A binder for this site on the siderophore-interacting protein C-terminal domain-containing protein from Microbacteriaceae must satisfy two kinds of chemistry at once. A strand offers backbone hydrogen bonds among nonpolar side chains, while the helices nearby mix small residues with charged ones.

Target sequence: MHGDEGVAAPWAATAPLGSVIGVGGPRGSLVLEGEPDGWLLAGDETAIPAIRRFAARIPAGVPARIAIEVRDAEHELALDAPVPVEWIHRGGAPAGSALAEFLGALGDADRPGEAPFVFVAAESSIVKPGRALLERWGVDTAQAIVKGYWKRGEAEYHAPH

The starting design is a 63-residue minibinder: MKYLYEEGDFRAEVERLSKNLLSIIIRSKDKKTGKKKIQDFALPIRKGFKVIFIENLLIIEIQ

Predicted complex (target, then binder):
Amino acid sequence: MHGDEGVAAPWAATAPLGSVIGVGGPRGSLVLEGEPDGWLLAGDETAIPAIRRFAARIPAGVPARIAIEVRDAEHELALDAPVPVEWIHRGGAPAGSALAEFLGALGDADRPGEAPFVFVAAESSIVKPGRALLERWGVDTAQAIVKGYWKRGEAEYHAPH
Amino acid sequence: MKYLYEEGDFRAEVERLSKNLLSIIIRSKDKKTGKKKIQDFALPIRKGFKVIFIENLLIIEIQ
């Protein structure tokens, strides 16, 4: 990995074999406070540990949707959750694009509960559609986490022809 | 396989979720506020990996 890239650069697909990734102590907190009346947990495979942690907090009978983008069916995982995971297969499409399409298709009738906790985390291009969902559903940013966990294309942006 | 490291208020867990995916969970206490902090994510891998814990750092070498 070269030069001036931030934390996202160590995650790029161009990392050579033998690469070393250093993870320091926590630099933020992904913690939910309160008791939401619904839950949307969405992300790609990088978000699975956080999604599992939030899913464990969903009370029985509370509306919830869990959507996870992976490459294909062979990359699905068994997850303990109160609702079935809606697996989204991106195939050969760019990372985050299938998840973004899923989020963009969610309307008011798809909102779990009246004031859900919304967690969205994936490749950084997901932030814009994630924030648009918060606005569409009227979800307070204090009751939501929308984050880019990595960034595709840093090597493509810098790669020679 | 699961790696656990604890030292003081720092705790790190690395778990293989599949042949190509690691779960990483780091917990600590914010020195300024005293509040607990957590960072968790998965890291794609191609072959193998090594986990090294040095002075409250988790280092993962992808092989």

All structures and binding effects here are computed, and however reasonable they look, none has been measured. Every mutation is in the binder, and each mutant is compared with the baseline, the best design so far.

Initially, binder residues 58, 60 and 62 pair with the backbone of the target strand from Gly18 to Val23. Another binder strand, including residues 37 to 43, reaches the target's Pro26 loop and the helix bearing Thr46 and Arg53.

Asp40Arg/Arg46Val is computed to be unfavorable. Binder Asp40 forms a salt bridge with target Arg53, whereas binder Arg46 only grazes the target. Placing one arginine opposite another probably causes repulsion, but the mutant cannot be positioned reliably, and either mutation could contribute.

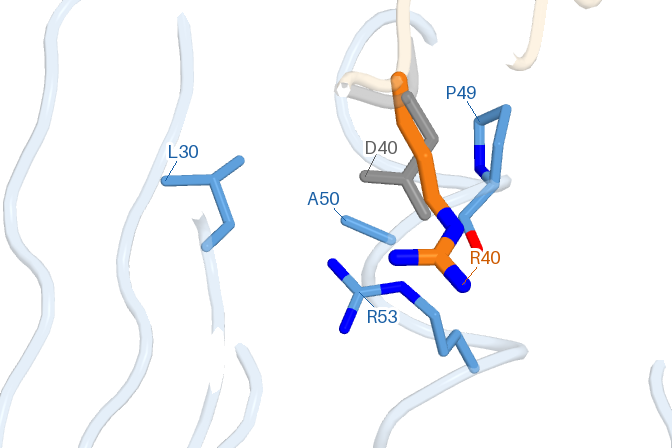
Asp40Arg overlaid on the earlier pose near target Pro49, Ala50 and Arg53, with the old side chain gray, the new one orange and target residues blue. Only one of the repeated predictions is pictured each time, with dashes for its possible hydrogen bonds; some don't hold up in repeat predictions, and the text doesn't count them.

Glu15Gln/Ile60Val leaves predicted affinity essentially unchanged, so the baseline stays. Binder residue 15 gives up a faint contact with target Arg52. Valine at 60 retains the hydrogen bond to target Ile21, as a similar side chain should when the bond runs between backbones.

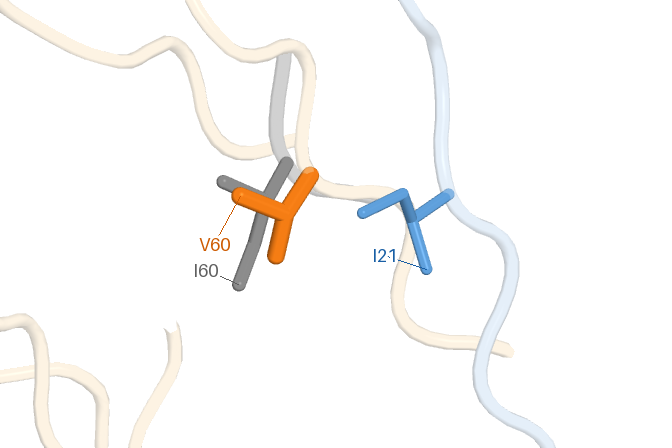
Ile60Val beside target Ile21.

With Ala42Gly/Leu57Met, predicted affinity is higher, and both mutations are kept. Glycine preserves the backbone bond to target Thr46 but sheds alanine's packing against Thr46 and Pro49. Methionine trades contact with target Gly24 for a light touch on Val23. The benefit may lie elsewhere, as binder Leu17 now meets target Arg52 and binder Asn20 reaches target Glu74 and His75.

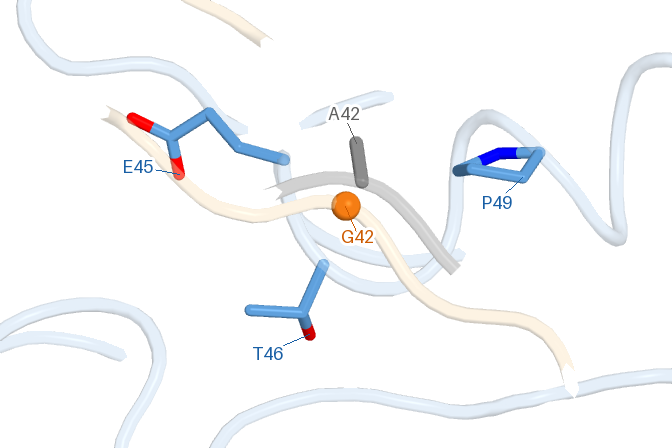
Ala42Gly with target Glu45, Thr46 and Pro49.

Predicted affinity is lower for Pro44Trp. The binder's loop proline lies against target Ala9 and has a backbone bond to Ala13. Tryptophan instead meets target Glu45, Thr46 and Trp150, and the recently gained contacts of binder Leu17 and Asn20 disappear. The large ring may disturb how the binder sits.

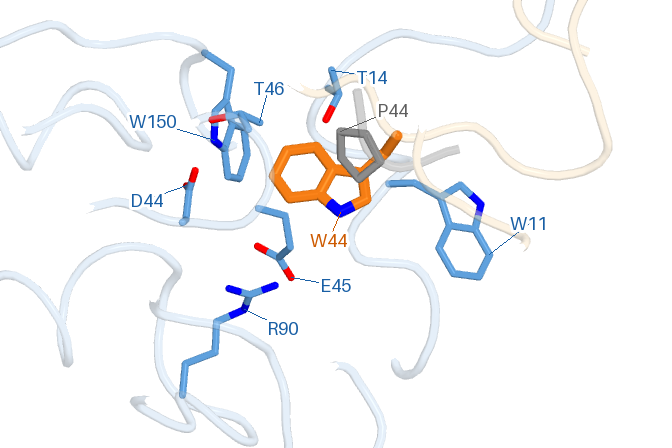
Pro44Trp among target residues including Glu45, Thr46 and Trp150.

Phe10Val is computed to be favorable and joins the baseline. Phenylalanine brushes target Gly25, and valine just reaches Pro26. Several contacts elsewhere are lost, so the interface offers no clear explanation for the gain.

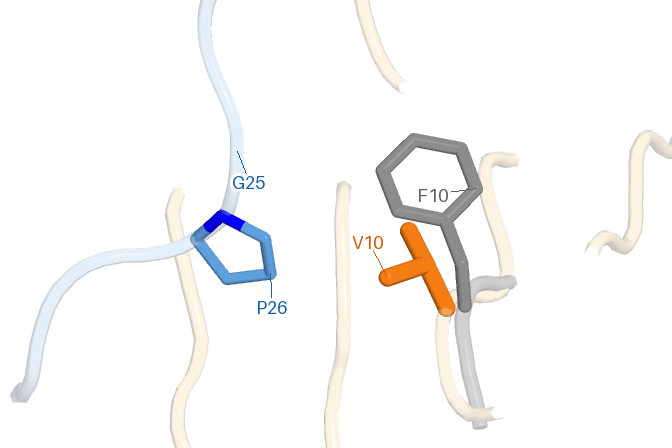
Phe10Val near target Gly25 and Pro26.

Leu21Lys/Leu43Phe gives much lower predicted affinity. Binder Leu21 rests against target Glu45 and Ile48, and binder Leu43 against target Ile21. A charge at the first site or a bulky ring at the second could spoil this packing, though the mutant's placement is too uncertain to tell.

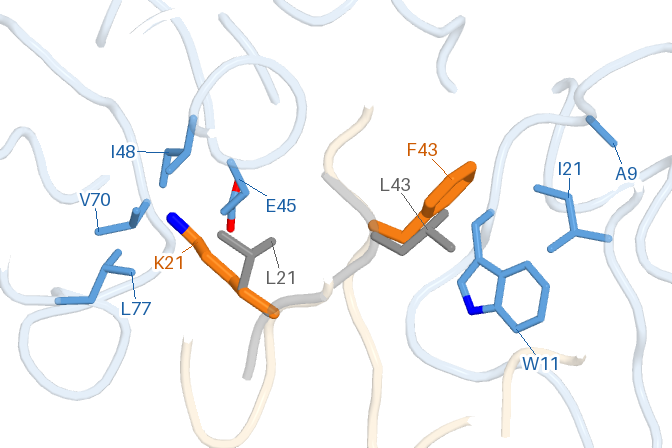
Leu21Lys/Leu43Phe overlaid on the earlier pose near target Ile21, Glu45 and Ile48.

Leu43Arg/Lys47Glu is computed to be strongly unfavorable. Arginine still contacts target Ile21, but brings a charge to a nonpolar partner. Glutamate loses the hydrogen bond that lysine donates to the backbone of target Ala15. The binder also settles into a different position, and neither mutation can be singled out.

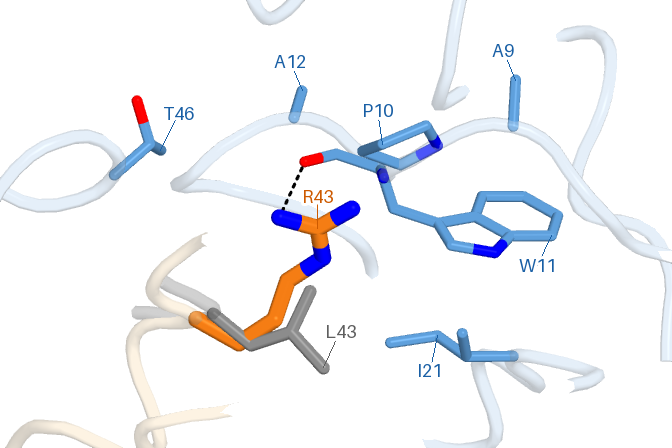
Leu43Arg near target Trp11, Ile21 and Thr46.

For Leu58Val/Ile59Phe, predicted affinity is higher, making this the new baseline. Valine keeps the backbone bond to target Val23, while phenylalanine extends isoleucine's contact with target Val20 to Gly22. Valine suits strands, and glycine leaves room for a flat ring, so both may help. Binder Phe41 also gains contact with target Val23.

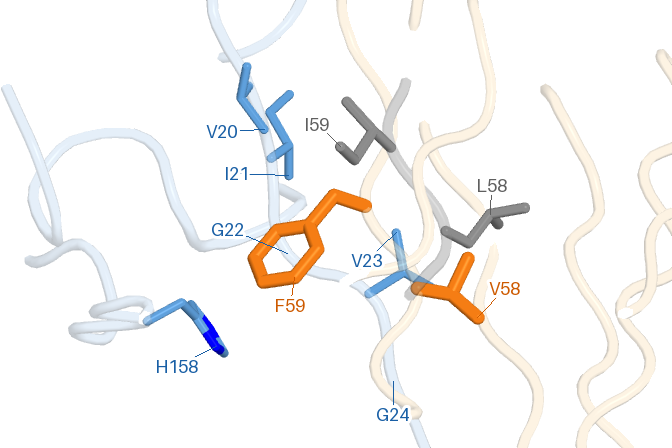
Leu58Val/Ile59Phe along target Val20, Ile21, Gly22 and Val23.

Predicted affinity is far lower with Leu21Phe/Glu61Asp. Phenylalanine adds target Leu77 to leucine's partners, Glu45 and Ile48, while the shorter aspartate keeps target Val20 but loses Gly18. Binder Asn20 also leaves target His75. The ring may crowd its site, although aspartate's poor fit for strands could matter too.

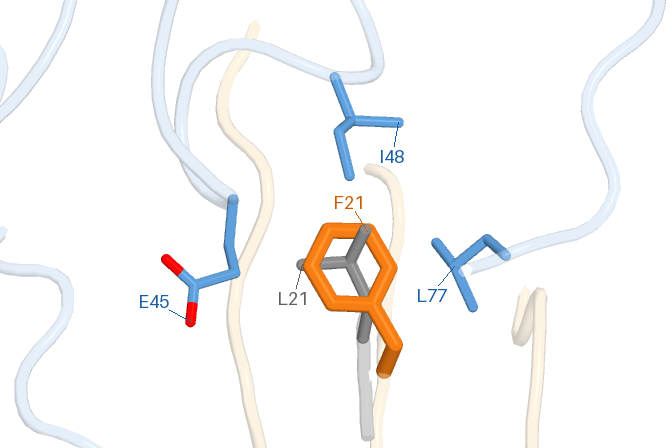
Leu21Phe with target Glu45, Ile48 and Leu77.

Asp40Glu is computed to be unfavorable. Glutamate maintains the salt bridge with target Arg53 and adds packing against Pro49, but loses aspartate's hydrogen bond to Tyr149. Binder Glu15 also loses a salt bridge with target Arg52. Since the charge is conserved, side-chain length appears to matter here.

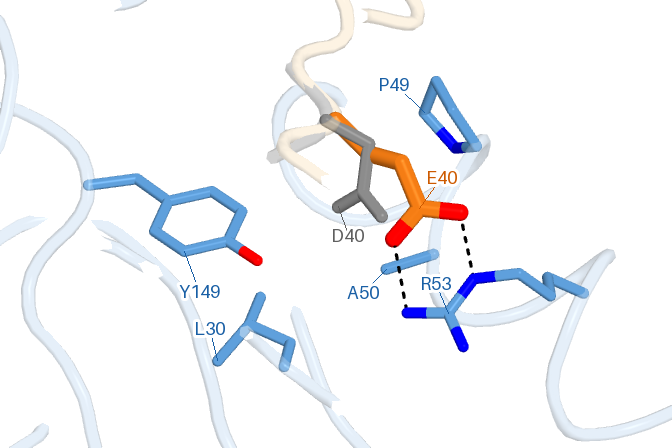
Asp40Glu with target Pro49, Ala50, Arg53 and Tyr149.

Asn20Thr/Ile26Val yields lower predicted affinity. The new residues keep the old partners, target His75 and Val23 respectively, so the local contacts explain little. Losses appear elsewhere, including that between binder Ile62 and target Ile21.

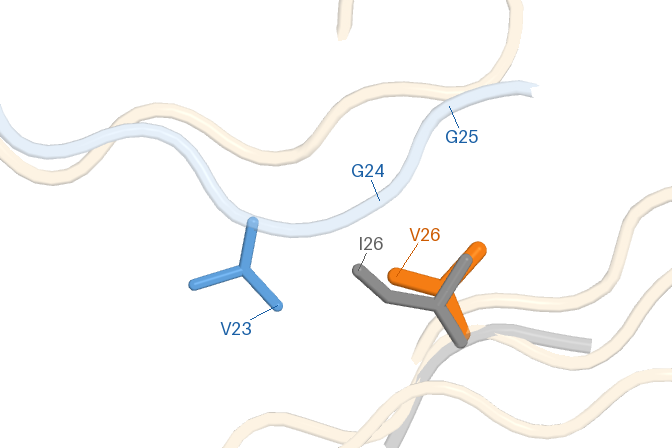
Ile26Val beside target Val23, Gly24 and Gly25.

With Ile25Ala/Ile60Thr, predicted affinity is much lower. Residue 25 loses its packing against target Arg53, residue 60 loses its backbone bond to target Ile21, and the binder moves. Valine's shape seems tolerated at 60, so the similarly shaped threonine may be too polar, though trimming residue 25 could equally be responsible.

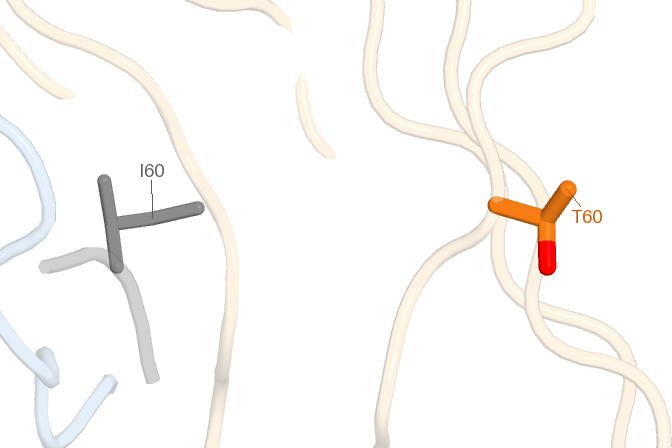
Ile60Thr with the old binder overlaid on the new pose and no target residue near enough to draw.

Lys37His is computed to be about neutral and is not retained. Lysine skims target Pro26, Arg27 and Ser29, whereas histidine hydrogen-bonds to the Arg27 backbone. That bond may merely repay the cost of displacing water.

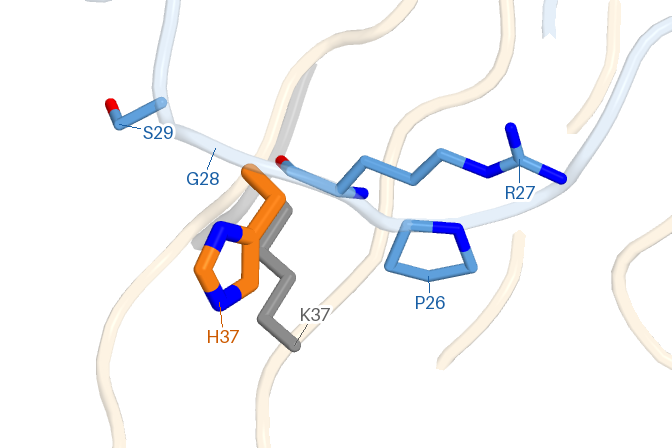
Lys37His beside the target loop from Pro26 to Ser29.

Gln39Leu/Lys47Asn is computed to be favorable, and both mutations carry forward. Glutamine contacts target Gly24 and hydrogen-bonds to the Gly25 backbone, while leucine lies against Gly24 and Pro26. Asparagine at 47 weakens the contact with target Leu17. Binder Ile26 and Lys37 also settle against target Pro26, suggesting that covering this nonpolar ring helps, even though binder Arg27 now approaches the like-charged target Arg53.

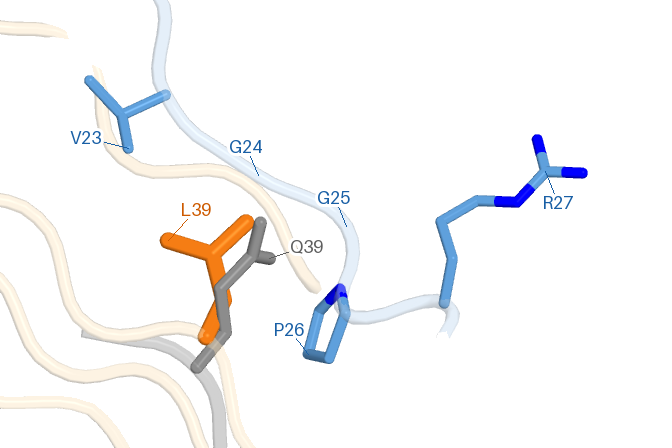
Gln39Leu beside the target stretch from Val23 to Arg27.

Predicted affinity is lower for Ser23Thr/Leu39Lys. Threonine, like serine, touches target Pro49. Lysine keeps leucine's contact with target Pro26 and hydrogen-bonds to the Gly24 backbone, but binder Asn56 leaves that proline and binder Glu15 loses its salt bridge to target Arg52. The new bond apparently does not compensate.

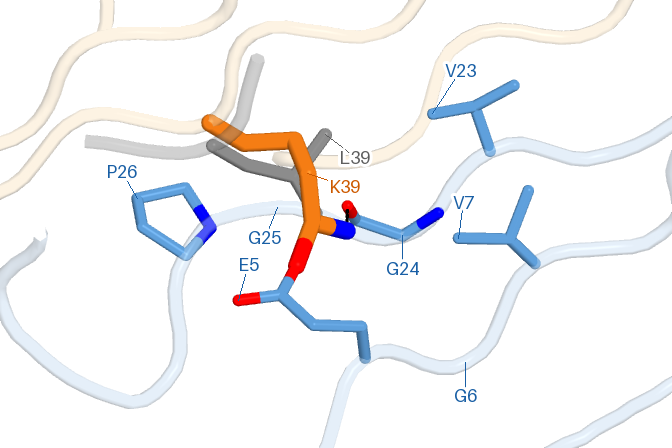
Leu39Lys near target Gly24, Gly25 and Pro26.

Leu17Glu/Leu39Met is computed to be unfavorable. Glutamate replaces leucine's packing against target Arg52 and Leu77 with a salt bridge to Arg52, which binder Glu15 then loses. Methionine keeps target Pro26 and exchanges Gly24 for Val23 and Gly25. Nonpolar contact may have been spent simply to relocate a salt bridge, though methionine's flexibility could also cost something.

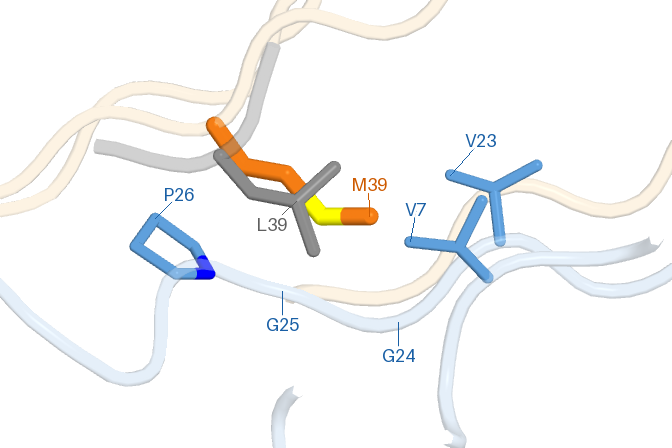
Leu39Met near target Val23, Gly25 and Pro26.

The best design combines Phe10Val, Gln39Leu, Ala42Gly, Lys47Asn, Leu57Met, Leu58Val and Ile59Phe. Its interface is modelled with confidence, and its predicted affinity is far higher than at the start.

Final sequence: MKYLYEEGDVRAEVERLSKNLLSIIIRSKDKKTGKKKILDFGLPIRNGFKVIFIENMVFIEIQ

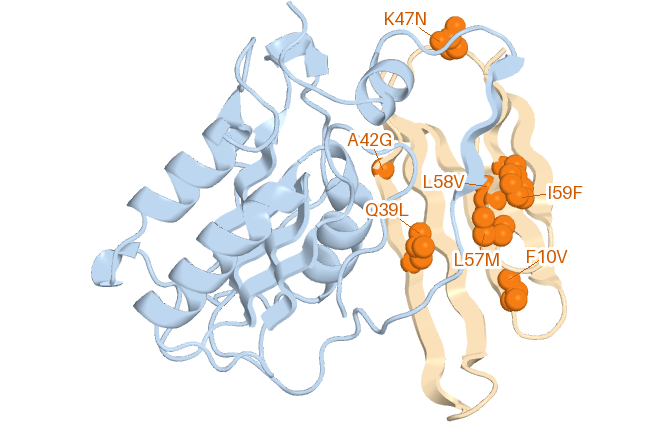
The final complex, with the target pale blue, the binder pale orange and side chains that differ from the start shown as orange spheres.

The predictions favor a binder that pairs residues 58, 60 and 62 with the target strand, with valine at 58, phenylalanine at 59 over target Val20 and Gly22, and isoleucine or valine at 60. They favor leucines at binder positions 17, 21, 39 and 43, facing target Leu77, Ile48, Pro26 and Ile21 respectively. Small residues at 42 keep a backbone bond to target Thr46. Binder Asp40 is preferred opposite target Arg53, with binder Glu15 complementing target Arg52.

The predictions disfavor a longer side chain at binder position 40 and tryptophan at 44. Less certainly, because these mutations come in pairs, they argue against charging the four leucine sites, putting aromatic rings at 21 or 43, and combining a small residue at 25 with a polar one at 60.